Q: What surface of the target, human ENPP4, does this nanobody cover?

Target: LPPKLLLVSFDGFRADYLKNYEFPHLQNFIKEGVLVEHVKNVFITKTFPNHYSIVTGLYEESHGIVANSMYDAVTKKHFSDSNDKDPFWWNEAVPIWVTNQLQENRSSAAAMWPGTDVPIHDTISSYFMNYNSSVSFEERLNNITMWLNNSNPPVTFATLYWEEPDASGHKYGPEDKENMSRVLKKIDDLIGDLVQRLKMLGLWENLNVIITSDHGMTQCSQDRLINLDSCIDHSYYTLIDLSPVAAILPKINRTEVYNKLKNCSPHMNVYLKEDIPNRFYYQHNDRIQPIILVADEGWTIVLNESSQKLGDHGYDNSLPSMHPFLAAHGPAFHKGYKHSTINIVDIYPMMCHILGLKPHPNNGTFGHTKCLLVDQWCI

Starting nanobody: EVQLVESGGGVVQPGRSLRLSCAASGFTFSRYAMHWVRQAPGKGLEWIGNIYHSGSTYYNPSLKSLVTISRDDSTNTLYLQMNSLRAEDTAIYYCARDYWGEARGSFFDYWGKGTLVTVSS

Predicted starting complex, target first:
């Protein structure tokens, strides 16, 4: 039988939620599998970039999805959540579902994972759902399990995406124990439903399942605003993205715009593109704008307005609050093993190994994840 | 204070055309991408399309041939032109302001109150 893998993302699931809240179903999943306590994600710590990094093994500068909001000055194309389907944006990399379904006698399935409803290199996931946030977790799971169980050629790689706890993290902030406890309990119940459905359909024993996330969440406050309009006249630049990493396309001399911004706030770093710290791996793509502004954790860049967010993400990827976790279970994985840290780009070569796929060139290190796998010598 | 006020709705016969307007105030309209969204009776929200600062427009594929979005930055006004209206186009139509850099769940930070369009003979 060919190896099978289901990759599940719960958006915005901060790693330390596991320590601070009760997850009986997820803890049972972990007890019979593996846990990576912290996954160091890619900068910027936003949804589209990190989901694409998981499935390509690449830093954002290399896969080309460098933010949730992008603009290409040459083609005048825009990218956003409501306008994410142009293959132009996605074609700088090959995601694992494309590589998988191009293998003889294999197909791929997707329930809402970013990019899976786009034809990338003229190839769209064999089975997919068009993105629609109103579709329940149960319906997404029903479609995924139906495809895993009944498809010819067989589905060997499947993805499933859920919007929580990210949506609630933005609304309440991660420090709201009462509301976050309720939200996280509901997510744990969904994980219980997932496992039970896989058992009832006879998939559980032979399916590898990864449960992970793209980023965490930090607390915001109306006391921690950076008013960009008080530092620079808006006529001097085009704003491509705002907070917590602003993307600035100058309309006048770049140095003049930089000088107006550099002392705007002690709670914000201003970088010329060539001065972006090397540790971000966030420089070598034309979609990264000539100036970026990076707010300190918990600070919000605004345009002379209050902020409606109580939680946010996108900050420096060295911050523990930005890190998700990874849990996995299945025949490829050890049982009861805990690992402290991997890089999010390491997930891709591990998945390629499990599926018997030749990985494309990438930034991941297979050795970082080999201790999770039963078929590897762990030293 | 950010405000969005739609107008131009009403009762219209099938096959006819209608143009909706959205008056924006309280912010620098020319800096923002703007959207049209509708909700038919008993249905969920349906995204119609948007227009960016650059003038670039993007549309729901199911509606692409039936609608045109434009903007006039000198009057802070967003427009929706709808052609060949059908009974299924009966809905409340909303304009909405794009929410910078968000994905999956929250991409509009301000909405108008909506204008009702009824397509009936």
């Amino acid at each position: 039988l060919p190896p099978k893998l289901l990759l599940v993302s719960f958006d915005g699931f901060r790693a330390d939620y596991l320590k601070n809240y009760e997850f009986p179903h997820l803890q049972n999943f972990i007890k019979e599998g593996v846990l990576v306590e912290h996954v160091k994600n890619v900068f910027i710590t936003k949804t589209f970039p990190n989901h694409y990094s998981i499935v390509t093994g690449l830093y954002e500068e290399s896969h080309g999805i460098v933010a949730n909001s992008m603009y290409d000055a040459v083609t005048k194309k825009h990218f956003s959540d409501s306008n994410d389907k142009d293959p132009f944006w996605w074609n700088e990399a090959v995601p694992i579902w494309v590589t998988n379904q191009l293998q003889e006698n294999r197909s791929s399935a997707a329930a809402m994972w970013p990019g899976t409803d786009v034809p990338i290199h003229d190839t769209i996931s064999s089975y997919f759902m068009n993105y629609n946030s109103s579709v329940s977790f149960e319906e997404r799971l029903n479609n995924i399990t139906m495809w895993l169980n009944n498809s010819n050629p067989p589905v060997t790689f499947a993805t499933l995406y859920w919007e929580e706890p990210d949506a609630s993290g933005h609304k309440y902030g991660p420090e709201d124990k009462e509301n976050m406890s309720r939200v996280l309990k509901k997510i744990d119940d969904l994980i219980g439903d997932l496992v039970q459905r896989l058992k009832m359909l006879g998939l559980w024993e032979n399916l590898n399942v990864i449960i992970t996330s793209d980023h965490g969440m930090t607390q915001c406050s109306q006391d921690r605003l950076i008013n960009l309009d008080s530092c620079i006249d808006h006529s001097y630049y085009t704003l491509i993205d705002l907070s917590p990493v602003a993307a600035i396309l100058p309309k006048i001399n770049r140095t003049e715009v930089y000088n107006k911004l550099k002392n705007c706030s002690p709670h914000m770093n201003v970088y010329l593109k060539e001065d972006i710290p090397n540790r971000f791996y966030y420089q070598h793509n034309d979609r990264i704008q000539p100036i970026i502004l990076v707010a300190d954790e918990g600070w919000t860049i605004v345009l002379n307005e209050s902020s409606q967010k109580l939680g946010d993400h996108g900050y420096d990827n060295s911050l523990p609050s930005m890190h998700p976790f990874l849990a996995a279970h299945g025949p490829a994985f050890h049982k009861g093993y805990k690992h402290s840290t991997i890089n999010i780009v390491d997930i891709y070569p591990m998945m390629c190994h499990i599926l018997g796929l030749k990985p494309h060139p990438n930034n991941g290190t297979f050795g970082h994840t080999k201790c999770l796998l039963v078929d590897q010598w762990c030293i | 204070e950010v405000q969005l006020v739609e107008s131009g709705g009403g009762v219209v016969q099938p096959g006819r055309s209608l143009r909706l307007s959205c008056a924006a105030s309280g912010f620098t309209f020319s800096r923002y991408a703007m959207h049209w969204v509708r909700q038919a009776p008993g249905k969920g929200l349906e995204w119609i399309g948007n227009i960016y600062h650059s003038g670039s427009t993007y549309y729901n594929p199911s509606l692409k041939s039936l609608v045109t979005i434009s903007r006039d930055d000198s009057t802070n006004t967003l427009y929706l032109q709808m052609n060949s209206l059908r009974a299924e186009d009966t809905a409340i139509y909303y304009c909405a302001r794009d929410y910078w850099g968000e994905a999956r769940g929250s991409f509009f930070d301000y909405w108008g109150k909506g204008t009702l369009v009824t397509v009936s003979s």

A: CDR2 lies against the stretch around target H78, CDR1 sits by target D229 and H234, and CDR3 spreads across target F48, D81, L239 and K309. Numbering is sequential along each chain. Nothing is measured in a lab: structures and effects alike are computed.

Q: Would Y99I with G105T be worth keeping?

A: Not especially; predicted binding barely changes. In CDR3, Y99 rests against target K309, whereas I99 has no steady partner. G105 grazes target D81 and Y131, while T105 settles against target A167. Loss and gain may cancel, and the starting design remains the current lead.

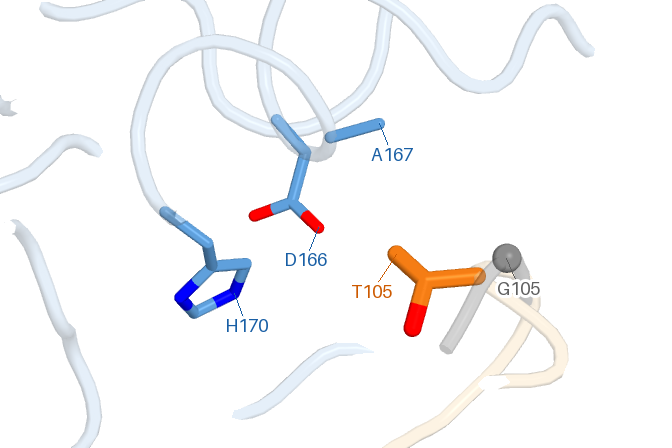
G105T with target D166, A167 and H170, the old side chain in gray, the new in orange and target residues in blue. Each close-up shows one of several predicted models, with close polar atoms joined by dashes; only those that persist from model to model count as bonds in the text.

Q: Could G105T with S106A cost the binder some grip?

A: Yes, the modelled grip loosens slightly, so both are dropped. T105 again meets target A167, and position 106 has no lasting contact either way. Binder W100 comes off target D241, which may explain the dip.

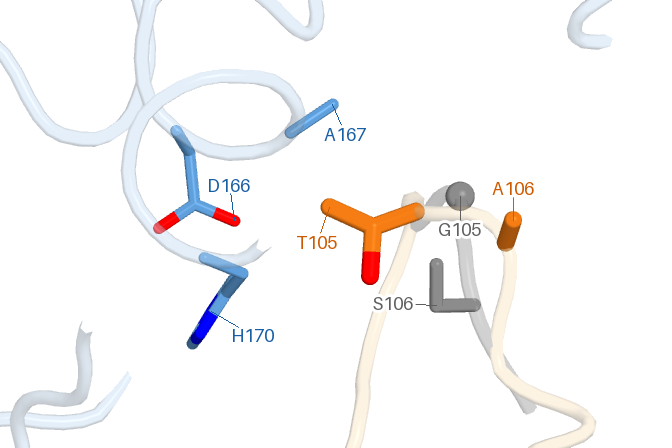
G105T and S106A beside target D166, A167 and H170.

Q: Does A33H with G105T leave affinity intact?

A: Probably not; predicted affinity seems to drop, and neither is kept. CDR1 position 33 stays without a steady partner, and T105 only brushes target A167. Hydrogen bonds rearrange around CDR2 and binder A103 leaves target T47, but no single cause stands out.

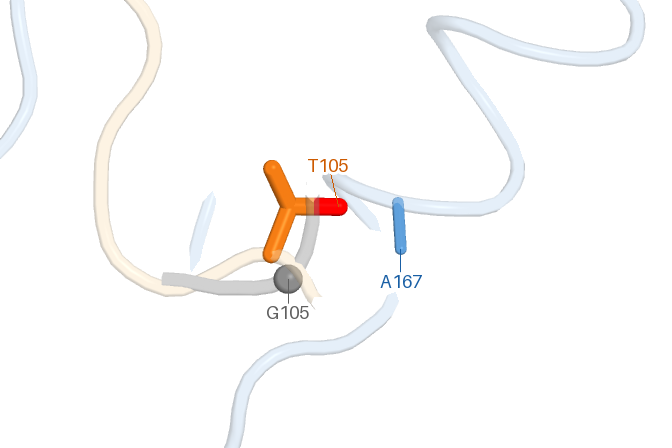
G105T beside target A167.

Q: Does the E102Q, G105T variant gain or lose affinity against the current lead?

A: It gains slightly in predicted affinity and becomes the current lead. In CDR3, E102 forms a salt bridge with target K309 but lies near the like-charged target D312. Neutral Q102 gives up both attraction and repulsion, while T105 only grazes target D81. Binder W100 gains a hydrogen bond to the target L239 backbone, and binder G101 loses one to target K46. Neither substitution can take sole credit.

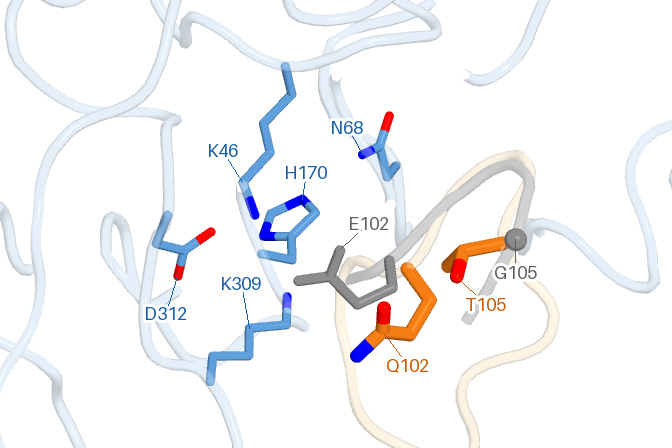
E102Q and G105T with target K46, N68, H170, K309 and D312.

Q: If H35Y, Y52L, W100Y and R104V were adopted, would they be worth keeping?

A: No, predicted binding declines sharply, and the binder can no longer be placed reliably. In the current lead, Y52 hydrogen-bonds to target S80, W100 lies on a largely hydrophobic patch around target L239 and L242, and R104 pairs with target D81 and D84. H35 merely skims target S82. Replacing three well-connected side chains plausibly undoes the interface, though their shares are unknown.

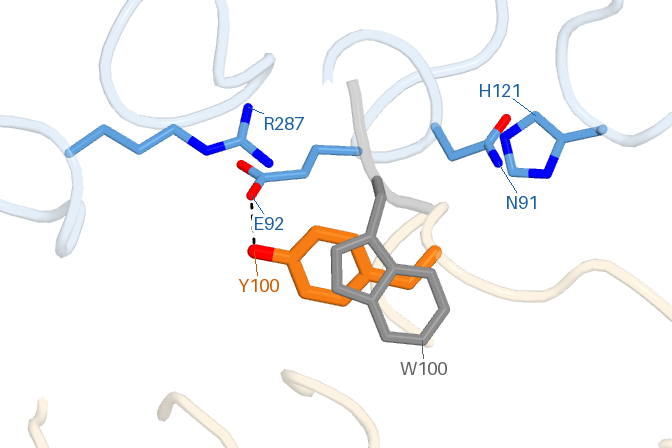
W100Y, with the old binder laid onto the new pose, and target N91, E92, H121 and R287.

Q: Could N50E with Q102E loosen the grip?

A: Yes, slightly, by the predictions, so the current lead stands. In CDR2, E50 turns a faint touch on target S82 into a hydrogen bond. E102 regains its bridge to target K309 and bonds to target H170, but again sits near target D312, and binder W100 loses its backbone partner. Extra polar contacts may not repay the cost of taking charges out of water.

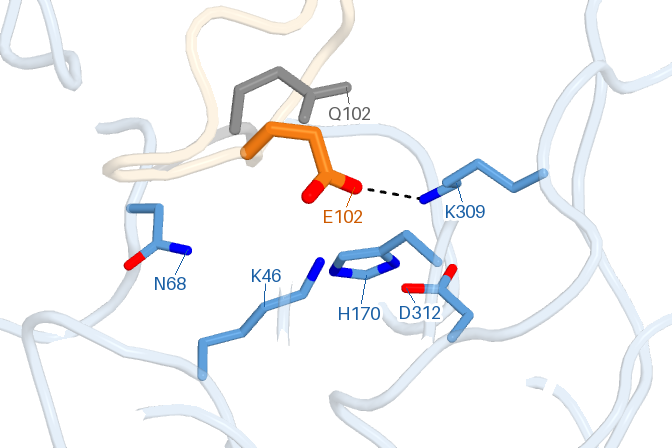
Q102E with target K46, N68, H170, K309 and D312.

Q: Is affinity intact after N50L, Y52H, Y58Q, Q102H and T105Y?

A: No, computed affinity drops steeply, and all are discarded. Y105 hydrogen-bonds to target D166, H170 and H313, H102 bonds to target K309, and L50 leans on target D81. However, H52 lacks tyrosine's hydrogen bond to target S80, and Q58 gives up the ring's packing against target H78 and N83. Losing these CDR2 tyrosines may outweigh the new contacts.

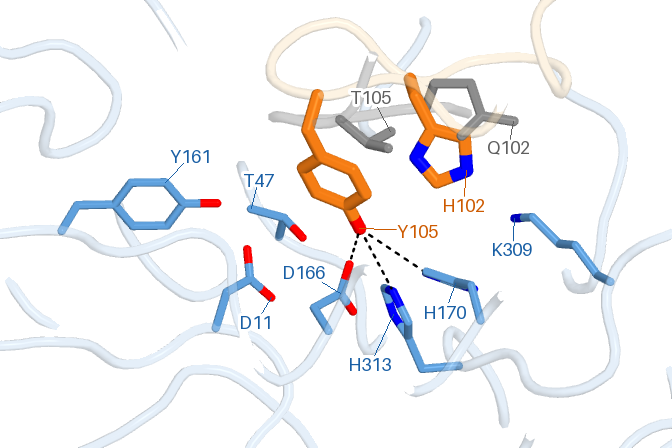
T105Y and Q102H with target D11, T47, Y161, D166, H170, K309 and H313.

Q: Explain whether Y99H with Q102E gains or loses affinity.

A: It loses predicted affinity and is set aside. Y99 lies against target L242 and K309, whereas H99 only skims target D81. E102 recovers its salt bridge, but binder W100 loses its bond to target L239 and its contact with target L303, a possible cause.

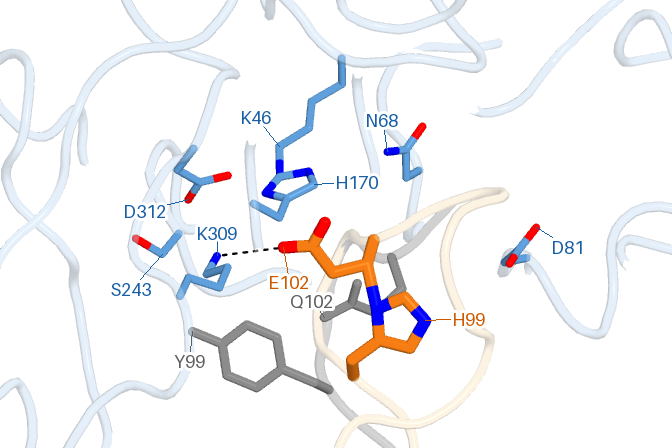
Q102E and Y99H with target K46, N68, D81, H170, S243, K309 and D312.

Q: Would H53P, S54T, G55D, D98H and Q102E be worth adopting together?

A: Yes, predicted binding improves, making this the current lead. In CDR2, P53 gives up histidine's contact with target H78, T54 keeps serine's hydrogen bond to it, and D55 finds no steady partner. In CDR3, H98 brushes target S80 and E102 bridges to target K309. Binder Y52 adds a bond to target N83. Proline may favor a useful loop shape, but this step isolates no substitution.

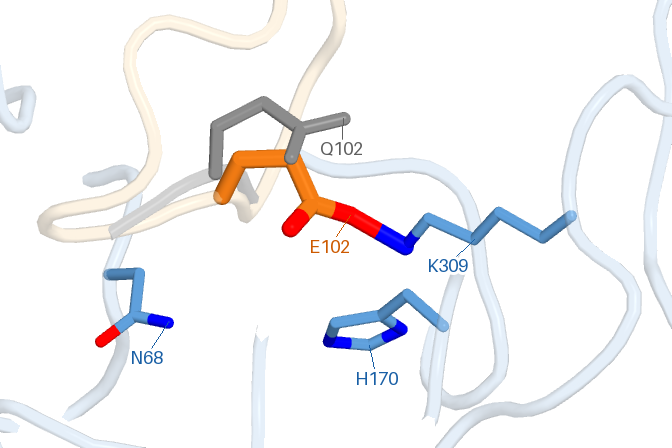
Q102E beside target N68, H170 and K309.

Q: Could S30H with P53H cost some grip?

A: No, the expected grip stays about the same, and the current lead is unchanged. Both positions acquire partners: H30 rests on target H234, and H53 bonds to the target L239 backbone. Meanwhile binder W47 leaves target S82 and binder W100 leaves target L303, perhaps offsetting the gains.

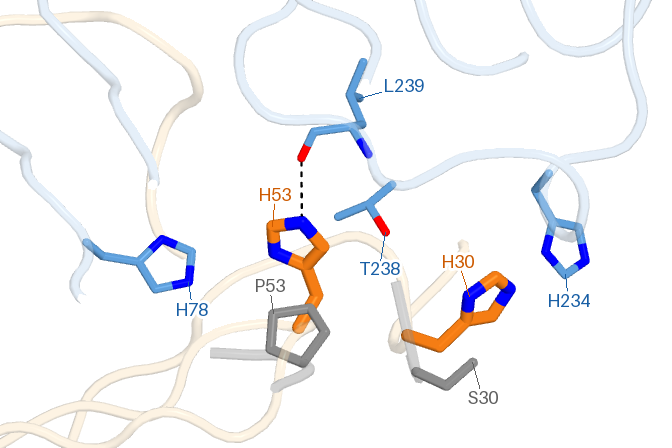
P53H and S30H with target H78, H234, T238 and L239.

Q: Does Y52V leave affinity intact?

A: No, predicted affinity falls heavily, so tyrosine stays. Y52 presses against target H78 and hydrogen-bonds to target S80 and N83. V52 scarcely reaches target S82, the binder shifts, and its T54 loses the bond to target H78. Short, branched valine apparently cannot hold CDR2 in place.

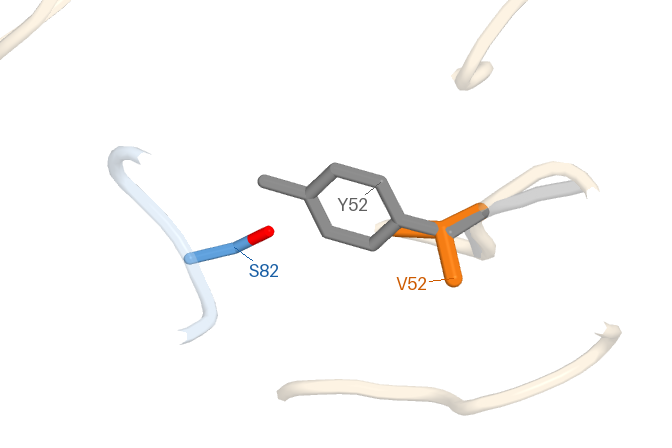
Y52V, with the old binder laid onto the new pose, and target S82.

Q: Does T54D with Y99V gain or lose affinity?

A: It gains modelled affinity and becomes the current lead. D54 keeps the hydrogen bond to target H78, and a carboxylate may suit that histidine better. V99 drops the contact with target K309, while binder E102 no longer crowds target D312, possibly easing repulsion. Either substitution could be responsible.

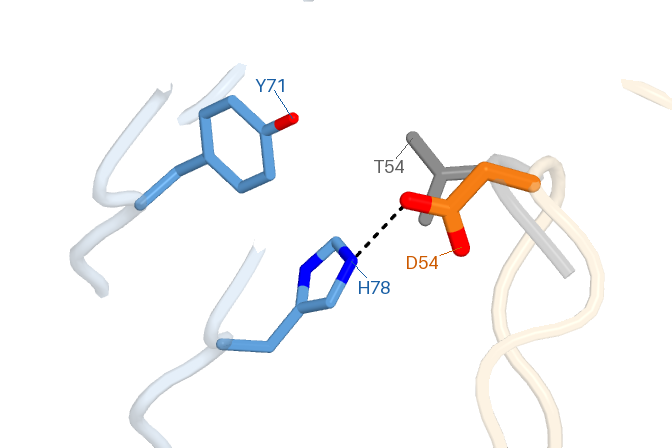
T54D beside target Y71 and H78.

Q: Would F107S be worth keeping?

A: Not especially; predicted binding hardly moves, so F107 stays. This CDR3 ring only grazes target Q308. Serine adds a hydrogen bond to target D81, but binder W100 loses its bond to target L239, perhaps evening things out.

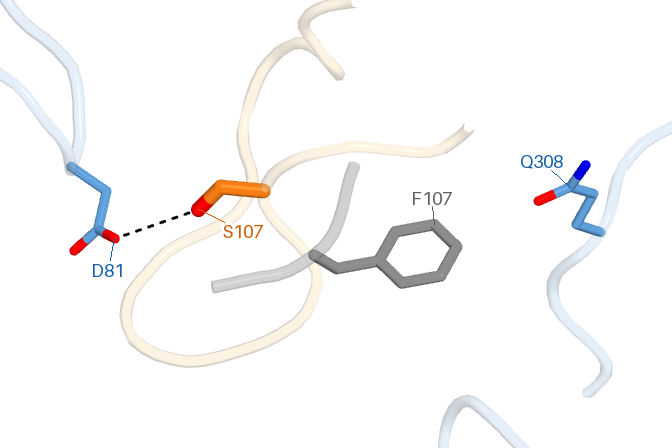
F107S with target D81 and Q308.

Q: Could Y52M weaken the grip?

A: Yes, the predicted grip loosens, and Y52 is retained. Methionine still lies against target H78 but has no hydroxyl to bond with target S80, suggesting that packing alone falls short here.

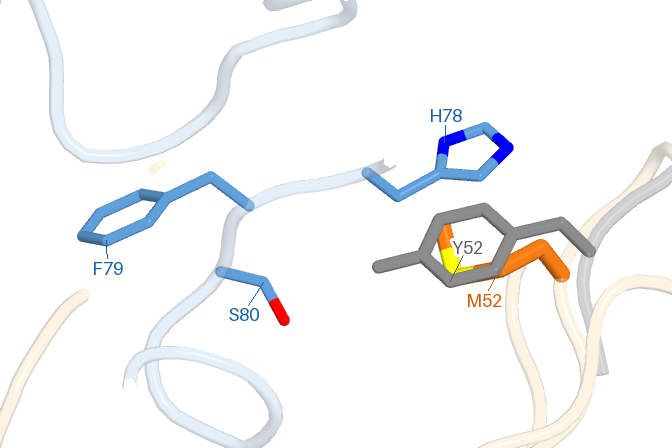
Y52M with target H78, F79 and S80.

Q: Which design is best overall?

A: The one carrying H53P, S54D, G55D, D98H, Y99V and G105T, with E102 restored. It is predicted to bind far better than the start, through a confidently modelled interface.

Final nanobody: EVQLVESGGGVVQPGRSLRLSCAASGFTFSRYAMHWVRQAPGKGLEWIGNIYPDDSTYYNPSLKSLVTISRDDSTNTLYLQMNSLRAEDTAIYYCARHVWGEARTSFFDYWGKGTLVTVSS

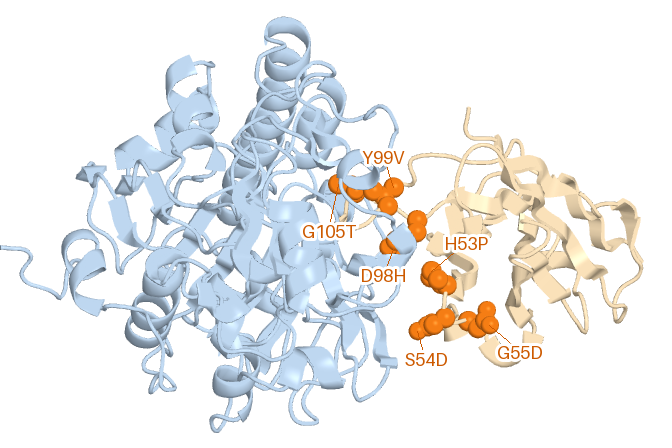
The whole final complex, target in pale blue and binder in pale orange, with side chains that differ from the start as orange spheres.

Q: What does this target want from a binder?

A: Most clearly, the predictions favor tyrosine at binder position 52, packed against target H78 and bonded to target S80, with binder D54 and Y58 also engaging that histidine. The favored design keeps bulky W100 on the target's leucines and R104 against target aromatics and aspartates, though neither is varied alone. Binder R31, R97 and E102 pair with the opposite charges of target D229, E305 and K309, while binder positions 99 and 107 need no ring. The predictions argue against valine or methionine at 52, replacing several anchoring side chains together, and counting on added hydrogen bonds alone.